# Designing a minibinder against ClpS

The binder covered a patch of helices and loops on ClpS, the ATP-dependent Clp protease adapter protein from Alphaproteobacteria. This surface combined the target's N-terminal segment with a region further along the chain, where hydrophobic side chains lay beside charged ones. All structures and binding effects described here were computed, and none was measured.

Target sequence: MVNLDEYFPMYFNEKITMSEDENIDVSLATKATPKTKKPKMYKVILLNDDYTPMEFVVHILERYFGTTGSQAYELMMLVHQKGLAVVGVFSHDIAETKVMQVTELAQKHQHPLQCTMEKE

Starting binder, 73 residues: MRFMVIEKMLDIYSRGDREALRRYVREVAALEYSDAVLRVIRIPIEGAPLPEDIRRKLKEILRMLEEAKAALQ

A model of the two together, with the target as the first chain:
Amino acid sequence: MVNLDEYFPMYFNEKITMSEDENIDVSLATKATPKTKKPKMYKVILLNDDYTPMEFVVHILERYFGTTGSQAYELMMLVHQKGLAVVGVFSHDIAETKVMQVTELAQKHQHPLQCTMEKE
Amino acid sequence: MRFMVIEKMLDIYSRGDREALRRYVREVAALEYSDAVLRVIRIPIEGAPLPEDIRRKLKEILRMLEEAKAALQ
Repeated sequence: MVNLDEYFPMYFNEKITMSEDENIDVSLATKATPKTKKPKMYKVILLNDDYTPMEFVVHILERYFGTTGSQAYELMMLVHQKGLAVVGVFSHDIAETKVMQVTELAQKHQHPLQCTMEKE
Repeated sequence: MRFMVIEKMLDIYSRGDREALRRYVREVAALEYSDAVLRVIRIPIEGAPLPEDIRRKLKEILRMLEEAKAALQ
């Protein structure tokens, strides 16, 4: 059986986070309203496992996280090599939707892929 | 994670069972994520220092997968 891990390149093009849609702007909106801040943002995280096909993960990243082509591949390799990676940053309800979509699609294909979220 | 779909096609190819390979390629072509499989195969073919034997096999698998996907239209 051929293990392709050693032949598939890992291309880091400066920042993998480019497709996280990290529009966490540092807008100086106000200084007098401590109770009102930008909405809390949540990291969406994919976890590595030994059974989910890499090709499926590339599909997930392209479909739900706004990455394309080689960018999705590079982010998938990051999850694989580091054990987990942030794949997007969203407001609470959007992050919950992404976690649900990934979890349901993985379950439909009987893959154990885990997706979680945490406050940024 | 592993390149499980691509590695399985390579494994079947290497065993020489061409009917099993054609059958599995058709199954792969029908996957919801078959386009992602195509994109992932092309990366090492065009940009990796593959053993020439493996590159040749991947090129043939790619052609077979493209043909099987076209037949589904």

In the starting model, the binder's M1 lay among target M54, V57, M76, V79 and H80, and its first helix began against target E55. Binder helix 3 ran past target V58, H59 and E62, and the following loop reached target Y7. Each step made one or more replacements in the best design so far, called the parent, and was compared with it.

## Step 1: A48I

The predicted effect of A48I was negative. The binder's A48, in the loop after helix 3, had only grazed target Y7, whereas isoleucine packed against target Y7, F8, Y11 and F12. Such hydrophobic contact would normally seem useful, so the contacts did not explain the result. The parent kept A48.

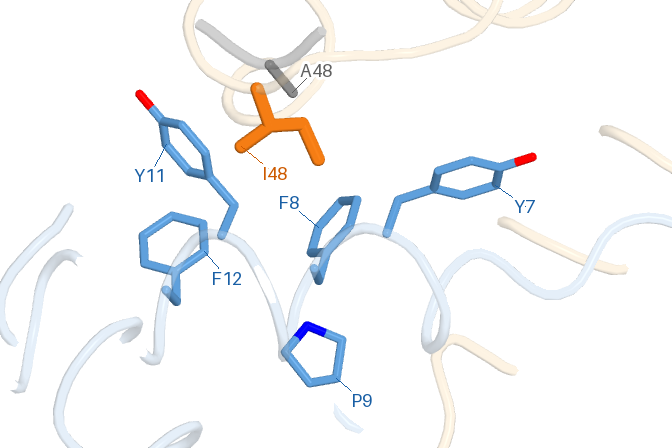
Binder A48I near target Y7, F8, Y11 and F12, with the old side chain gray, the new one orange and the target's residues blue. In every panel, a dashed line is a polar contact in that particular model; the text follows the consensus of the predictions, so the two can differ.

## Step 2: F3L

F3L was expected to reduce affinity. In the binder's N-terminal loop, F3 had touched target L4, F8, M54, E55, Y73 and M76. Leucine reached only L4, F8 and M54, and the backbone hydrogen bond from binder V5 to target E55 also disappeared. The broad ring probably filled this space better and steadied the neighboring backbone, and it stayed.

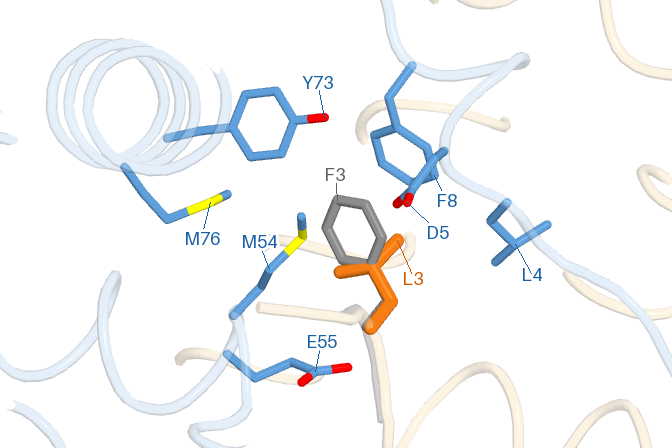
Binder F3L with target L4, F8, M54, E55, Y73 and M76.

## Step 3: V40R and I54V

Together, V40R and I54V gave a large predicted loss. The binder's V40, in helix 3, had rested on target E55 and V58, and its I54, in helix 4, on target Y7. The variant could not be placed reliably on the target. Arginine may have crowded a tight site, or valine may have left a gap beside Y7, but the effects could not be separated. Neither was kept.

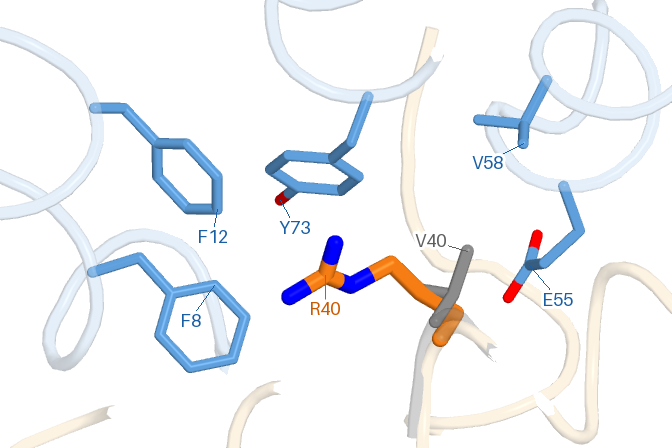
Binder V40R with target F8, F12, E55, V58 and Y73.

## Step 4: E32P

The calculation disfavored E32P. From a binder loop, E32 had formed salt bridges with target R63 and K108, while proline merely brushed target H59 and H109. Some packing by binder residues 3 to 5 was lost too. Removing a negative charge from this positive patch was the likeliest cause, although proline also restricts the backbone. Glutamate was retained.

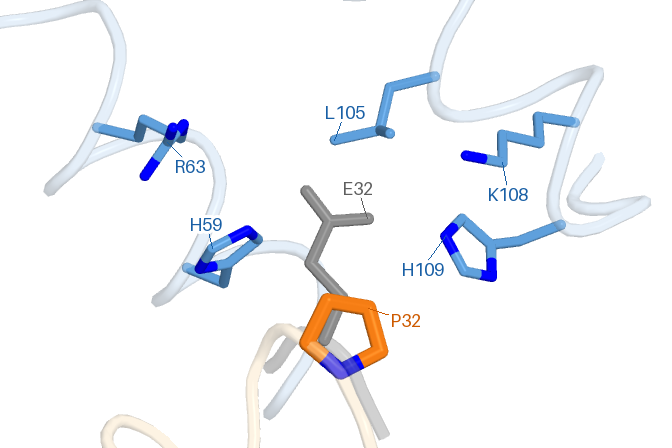
Binder E32P with target H59, R63, K108 and H109.

## Step 5: P44E and L50K

The combination of P44E and L50K was predicted to be very harmful. Binder P44, in helix 3, had contacted target F8, and binder L50, in the next loop, had contacted target Y7. No dependable bound structure emerged for the variant. Placing charges against these aromatic rings plausibly spoiled a hydrophobic contact, though either replacement could have been responsible. The parent was unchanged.

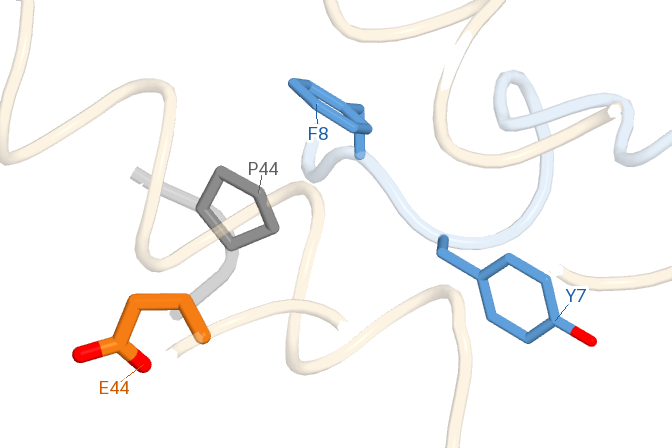
Binder P44E with target Y7 and F8, the variant laid onto the parent's pose.

## Step 6: V5Y

V5Y was expected to enhance affinity. Near the start of binder helix 1, valine had packed on target E55 and hydrogen-bonded to it through the backbone. Tyrosine preserved this arrangement and also lay against target P53. Elsewhere, binder Y33 gained a hydrogen bond to target H111, while binder F3 and Y33 lost packing with target E55, and binder M4 with target Y51. Aromatic rings often stack well on proline, which may have contributed. This variant became the parent.

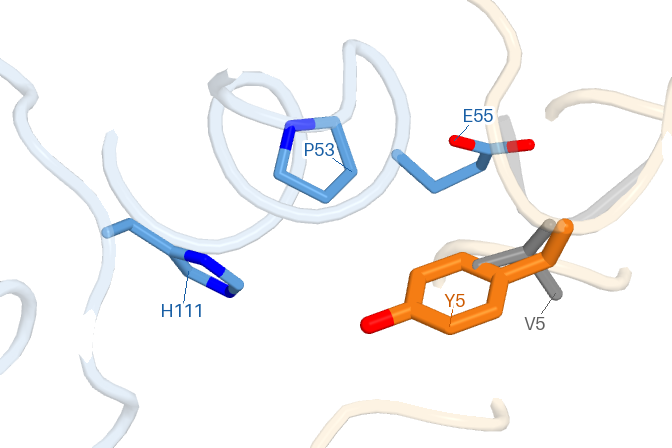
Binder V5Y with target P53, E55 and H111.

## Step 7: R2V and P51W

A large predicted loss followed R2V and P51W. Both sites lay in binder loops: R2 had paired its backbone with those of target T52 and M54, and P51 had leaned on target Y7. The position of the new binder was too uncertain to read contacts from. Valine might have disturbed the backbone pairing, or tryptophan might have been too bulky. Both were discarded.

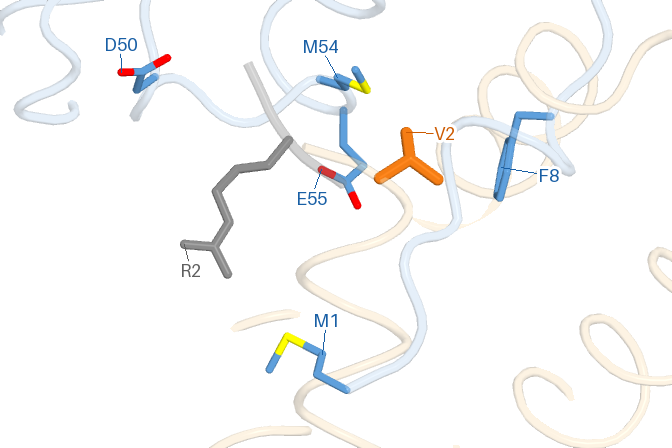
Binder R2V with target D50, M54 and E55, the variant laid onto the parent's pose.

## Step 8: I6N

I6N was strongly disfavored by the calculation. In binder helix 1, isoleucine had packed against target L4 and E55. Asparagine kept the backbone hydrogen bond to E55 and added another hydrogen bond to that residue, but gave up the packing. A polar group must shed water to form such a bond, and the exchange apparently did not repay the lost hydrophobic contact. I6 stayed.

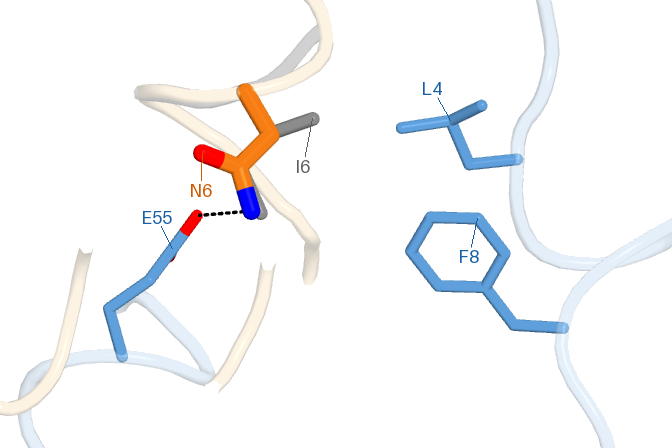
Binder I6N with target L4, F8 and E55.

## Step 9: L50M

L50M was predicted to be harmful. Both side chains touched target Y7 from the same binder loop, and the only contact lost was between binder F3 and target Y73. The contacts offered little explanation, though the more flexible methionine may have fitted the ring less firmly. The parent kept leucine.

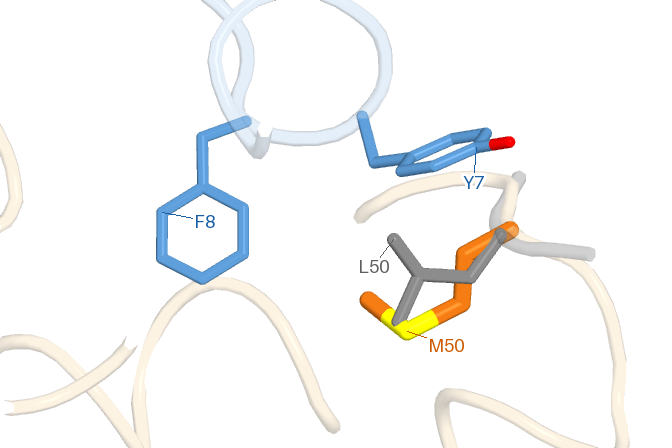
Binder L50M with target Y7 and F8.

## Step 10: Y5V and R39D

For Y5V combined with R39D, the predicted effect was negative. Restoring valine to binder helix 1 removed its contact with target P53, and the hydrogen bond between binder Y33 and target H111 went too. In binder helix 3, R39 had formed a salt bridge with target E62, whereas aspartate put like charges close together. Step 6 had already favored tyrosine over valine, so the cost of R39D itself remained unknown, although repulsion was plausible. Neither was carried forward.

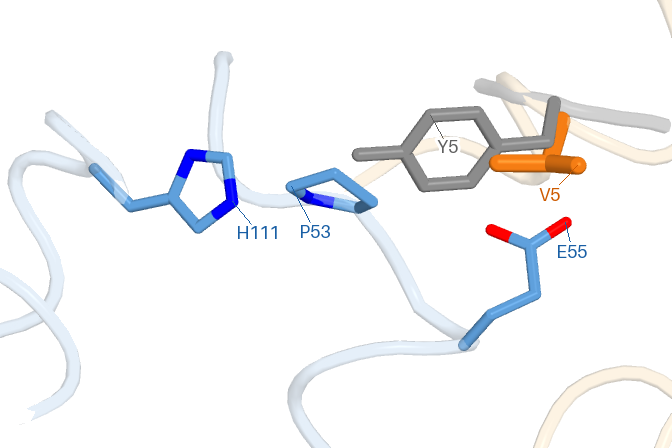
Binder Y5V with target P53, E55 and H111.

## Step 11: M4K

M4K produced a predicted gain. At the start of binder helix 1, lysine packed on target P53 and made a backbone hydrogen bond to target E55, just as methionine had. Binder L10 lost contact with target L4, so the contacts did not account for the gain. A positive charge may have suited the acidic neighborhood, though no salt bridge appeared. The new parent carried K4 and Y5.

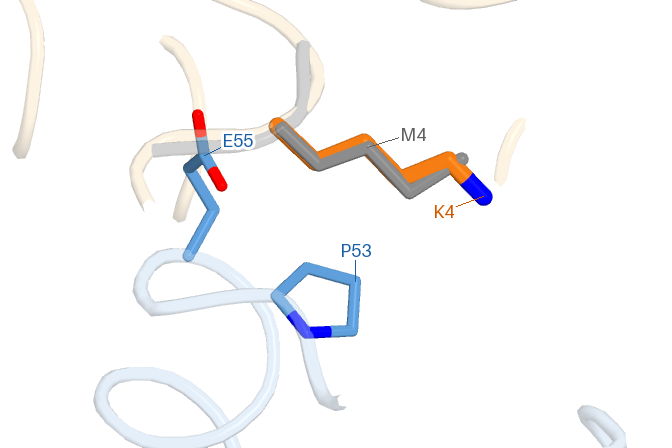
Binder M4K with target P53 and E55.

## Step 12: V40I

V40I was expected to reduce affinity sharply. Like valine, isoleucine in binder helix 3 contacted target E55 and V58, and it also reached target F8. Next door, binder R39 lost its packing against target E62. The extra methylene group may have pushed the helix out of a close fit, a reading compatible with the arginine variant in step 3. V40 remained.

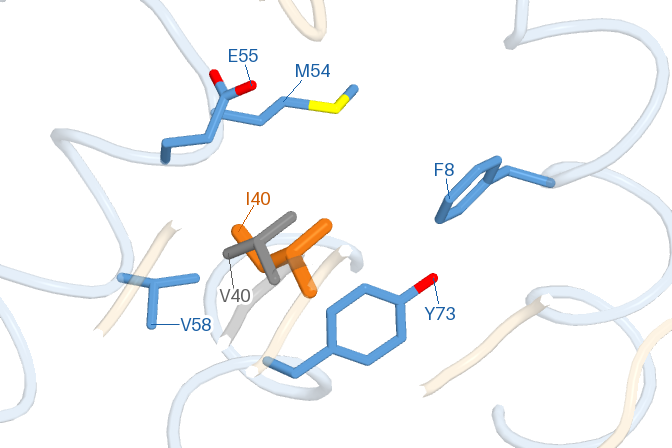
Binder V40I with target F8, E55, V58 and Y73.

## Step 13: R2P

The predicted effect of R2P was strongly negative. Proline in the binder's N-terminal loop retained the backbone hydrogen bond with target M54 and added packing on target Y51 and P53. However, binder M1 lost packing with target N48, and binder I6 with target E55. The rigid ring may have distorted this segment. As with valine in step 7, a side chain bulky near the backbone was a possible culprit. Arginine was kept.

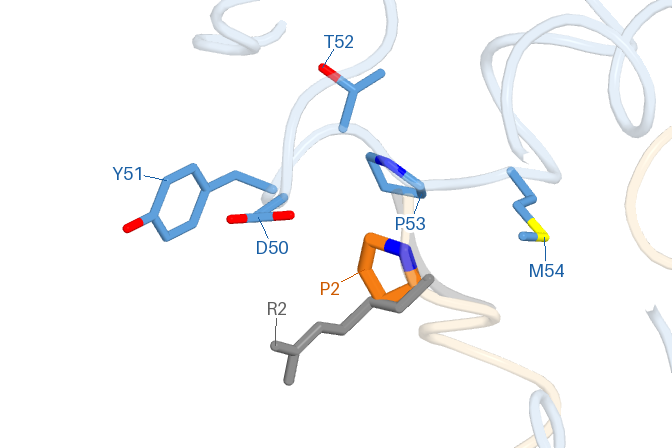
Binder R2P with target Y51, T52, P53 and M54.

## Step 14: Y5R

Y5R led to a predicted loss. Arginine in binder helix 1 maintained the packing and backbone hydrogen bond with target E55, but formed no salt bridge with it. The contact with target P53 vanished, as did the bond between binder Y33 and target H111. As in the comparison with valine, a ring seemed to suit this position better, and Y5 stayed in the parent.

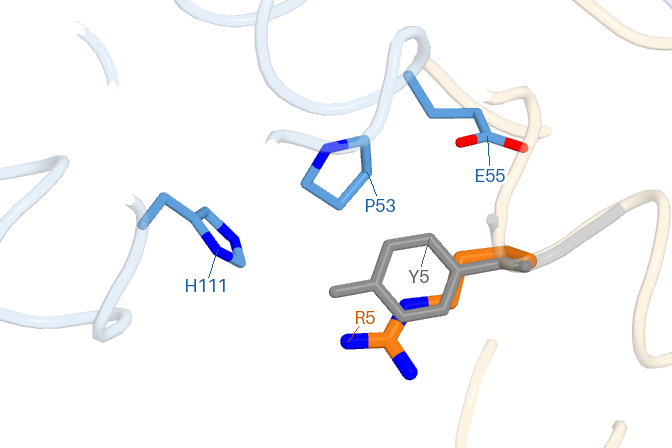
Binder Y5R with target P53, E55 and H111.

## Step 15: A36S and L38Q

Taken together, A36S and L38Q were predicted to be harmless, with no clear benefit. Both lay in binder helix 3. Serine kept alanine's packing on target H59 and added hydrogen bonds to target H59 and E62, while neither residue at binder position 38 had a lasting contact with the target. The new bonds may only have replaced bonds to water, or the replacements may have offset each other. The parent was retained.

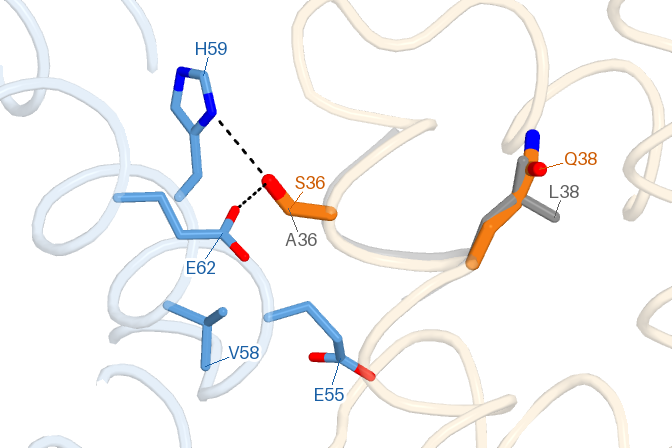
Binder A36S and L38Q with target E55, V58, H59 and E62.

## Step 16: Y5H and P44F

The calculation favored Y5H together with P44F. Histidine in binder helix 1 kept the packing and backbone hydrogen bond with target E55, but no longer touched target P53. In binder helix 3, phenylalanine exchanged proline's contact with target F8 for packing on target L4 and Y7. Binder L10 regained target L4, and binder V40 lost contact with target E55. The new hydrophobic packing may have helped, and position 5 still held a ring, but neither replacement was tested alone. Both were carried forward.

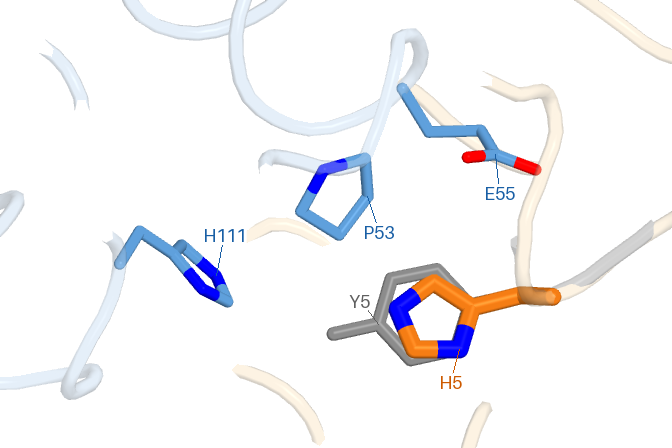
Binder Y5H with target P53, E55 and H111.

## The resulting design

The best design overall came from step 16 and differed from the start by M4K, V5H and P44F. The calculation favored it over the starting binder by a wide margin and modelled its interface with confidence.

Final binder: MRFKHIEKMLDIYSRGDREALRRYVREVAALEYSDAVLRVIRIFIEGAPLPEDIRRKLKEILRMLEEAKAALQ

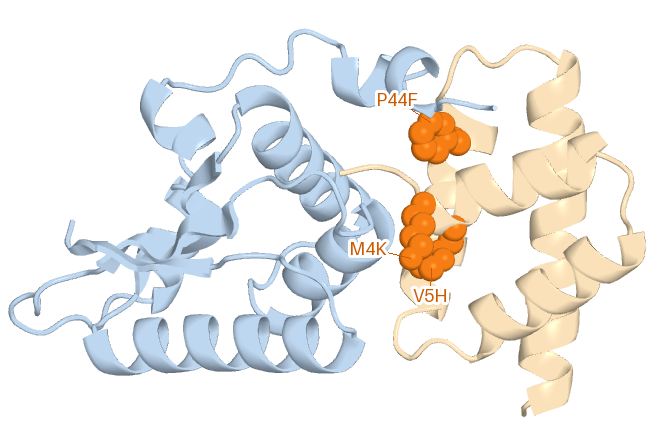
The whole final complex, with the target pale blue, the binder pale orange and the side chains that differ from the start as orange spheres.

## What this target wants from a binder

The predictions favored an N-terminal segment fitted closely to the target, with binder M1 (never varied) among hydrophobic side chains and the backbone of binder residues 4 to 6 hydrogen-bonded to target E55. Within this segment, they preferred arginine to proline at position 2, phenylalanine to leucine at 3, lysine to methionine at 4, and hydrophobic isoleucine to asparagine at 6. Position 5 did best with a ring: tyrosine on its own, or histidine in company with F44.

Further along the binder, the favored designs kept glutamate at 32 facing target R63 and K108, and arginine at 39 facing target E62, though the latter was never tested alone. Position 40 appeared to need a side chain as compact as valine. Nonpolar binder residues F44, L50 and P51 covered target Y7, with leucine preferred to methionine at 50.

The predictions argued against proline at binder positions 2 and 32, against extra bulk at 40 and 48, and against charging 44 and 50 together. Added packing or hydrogen bonds alone were a poor guide to predicted affinity, and the favored designs preserved the existing hydrophobic fit and charge pairing.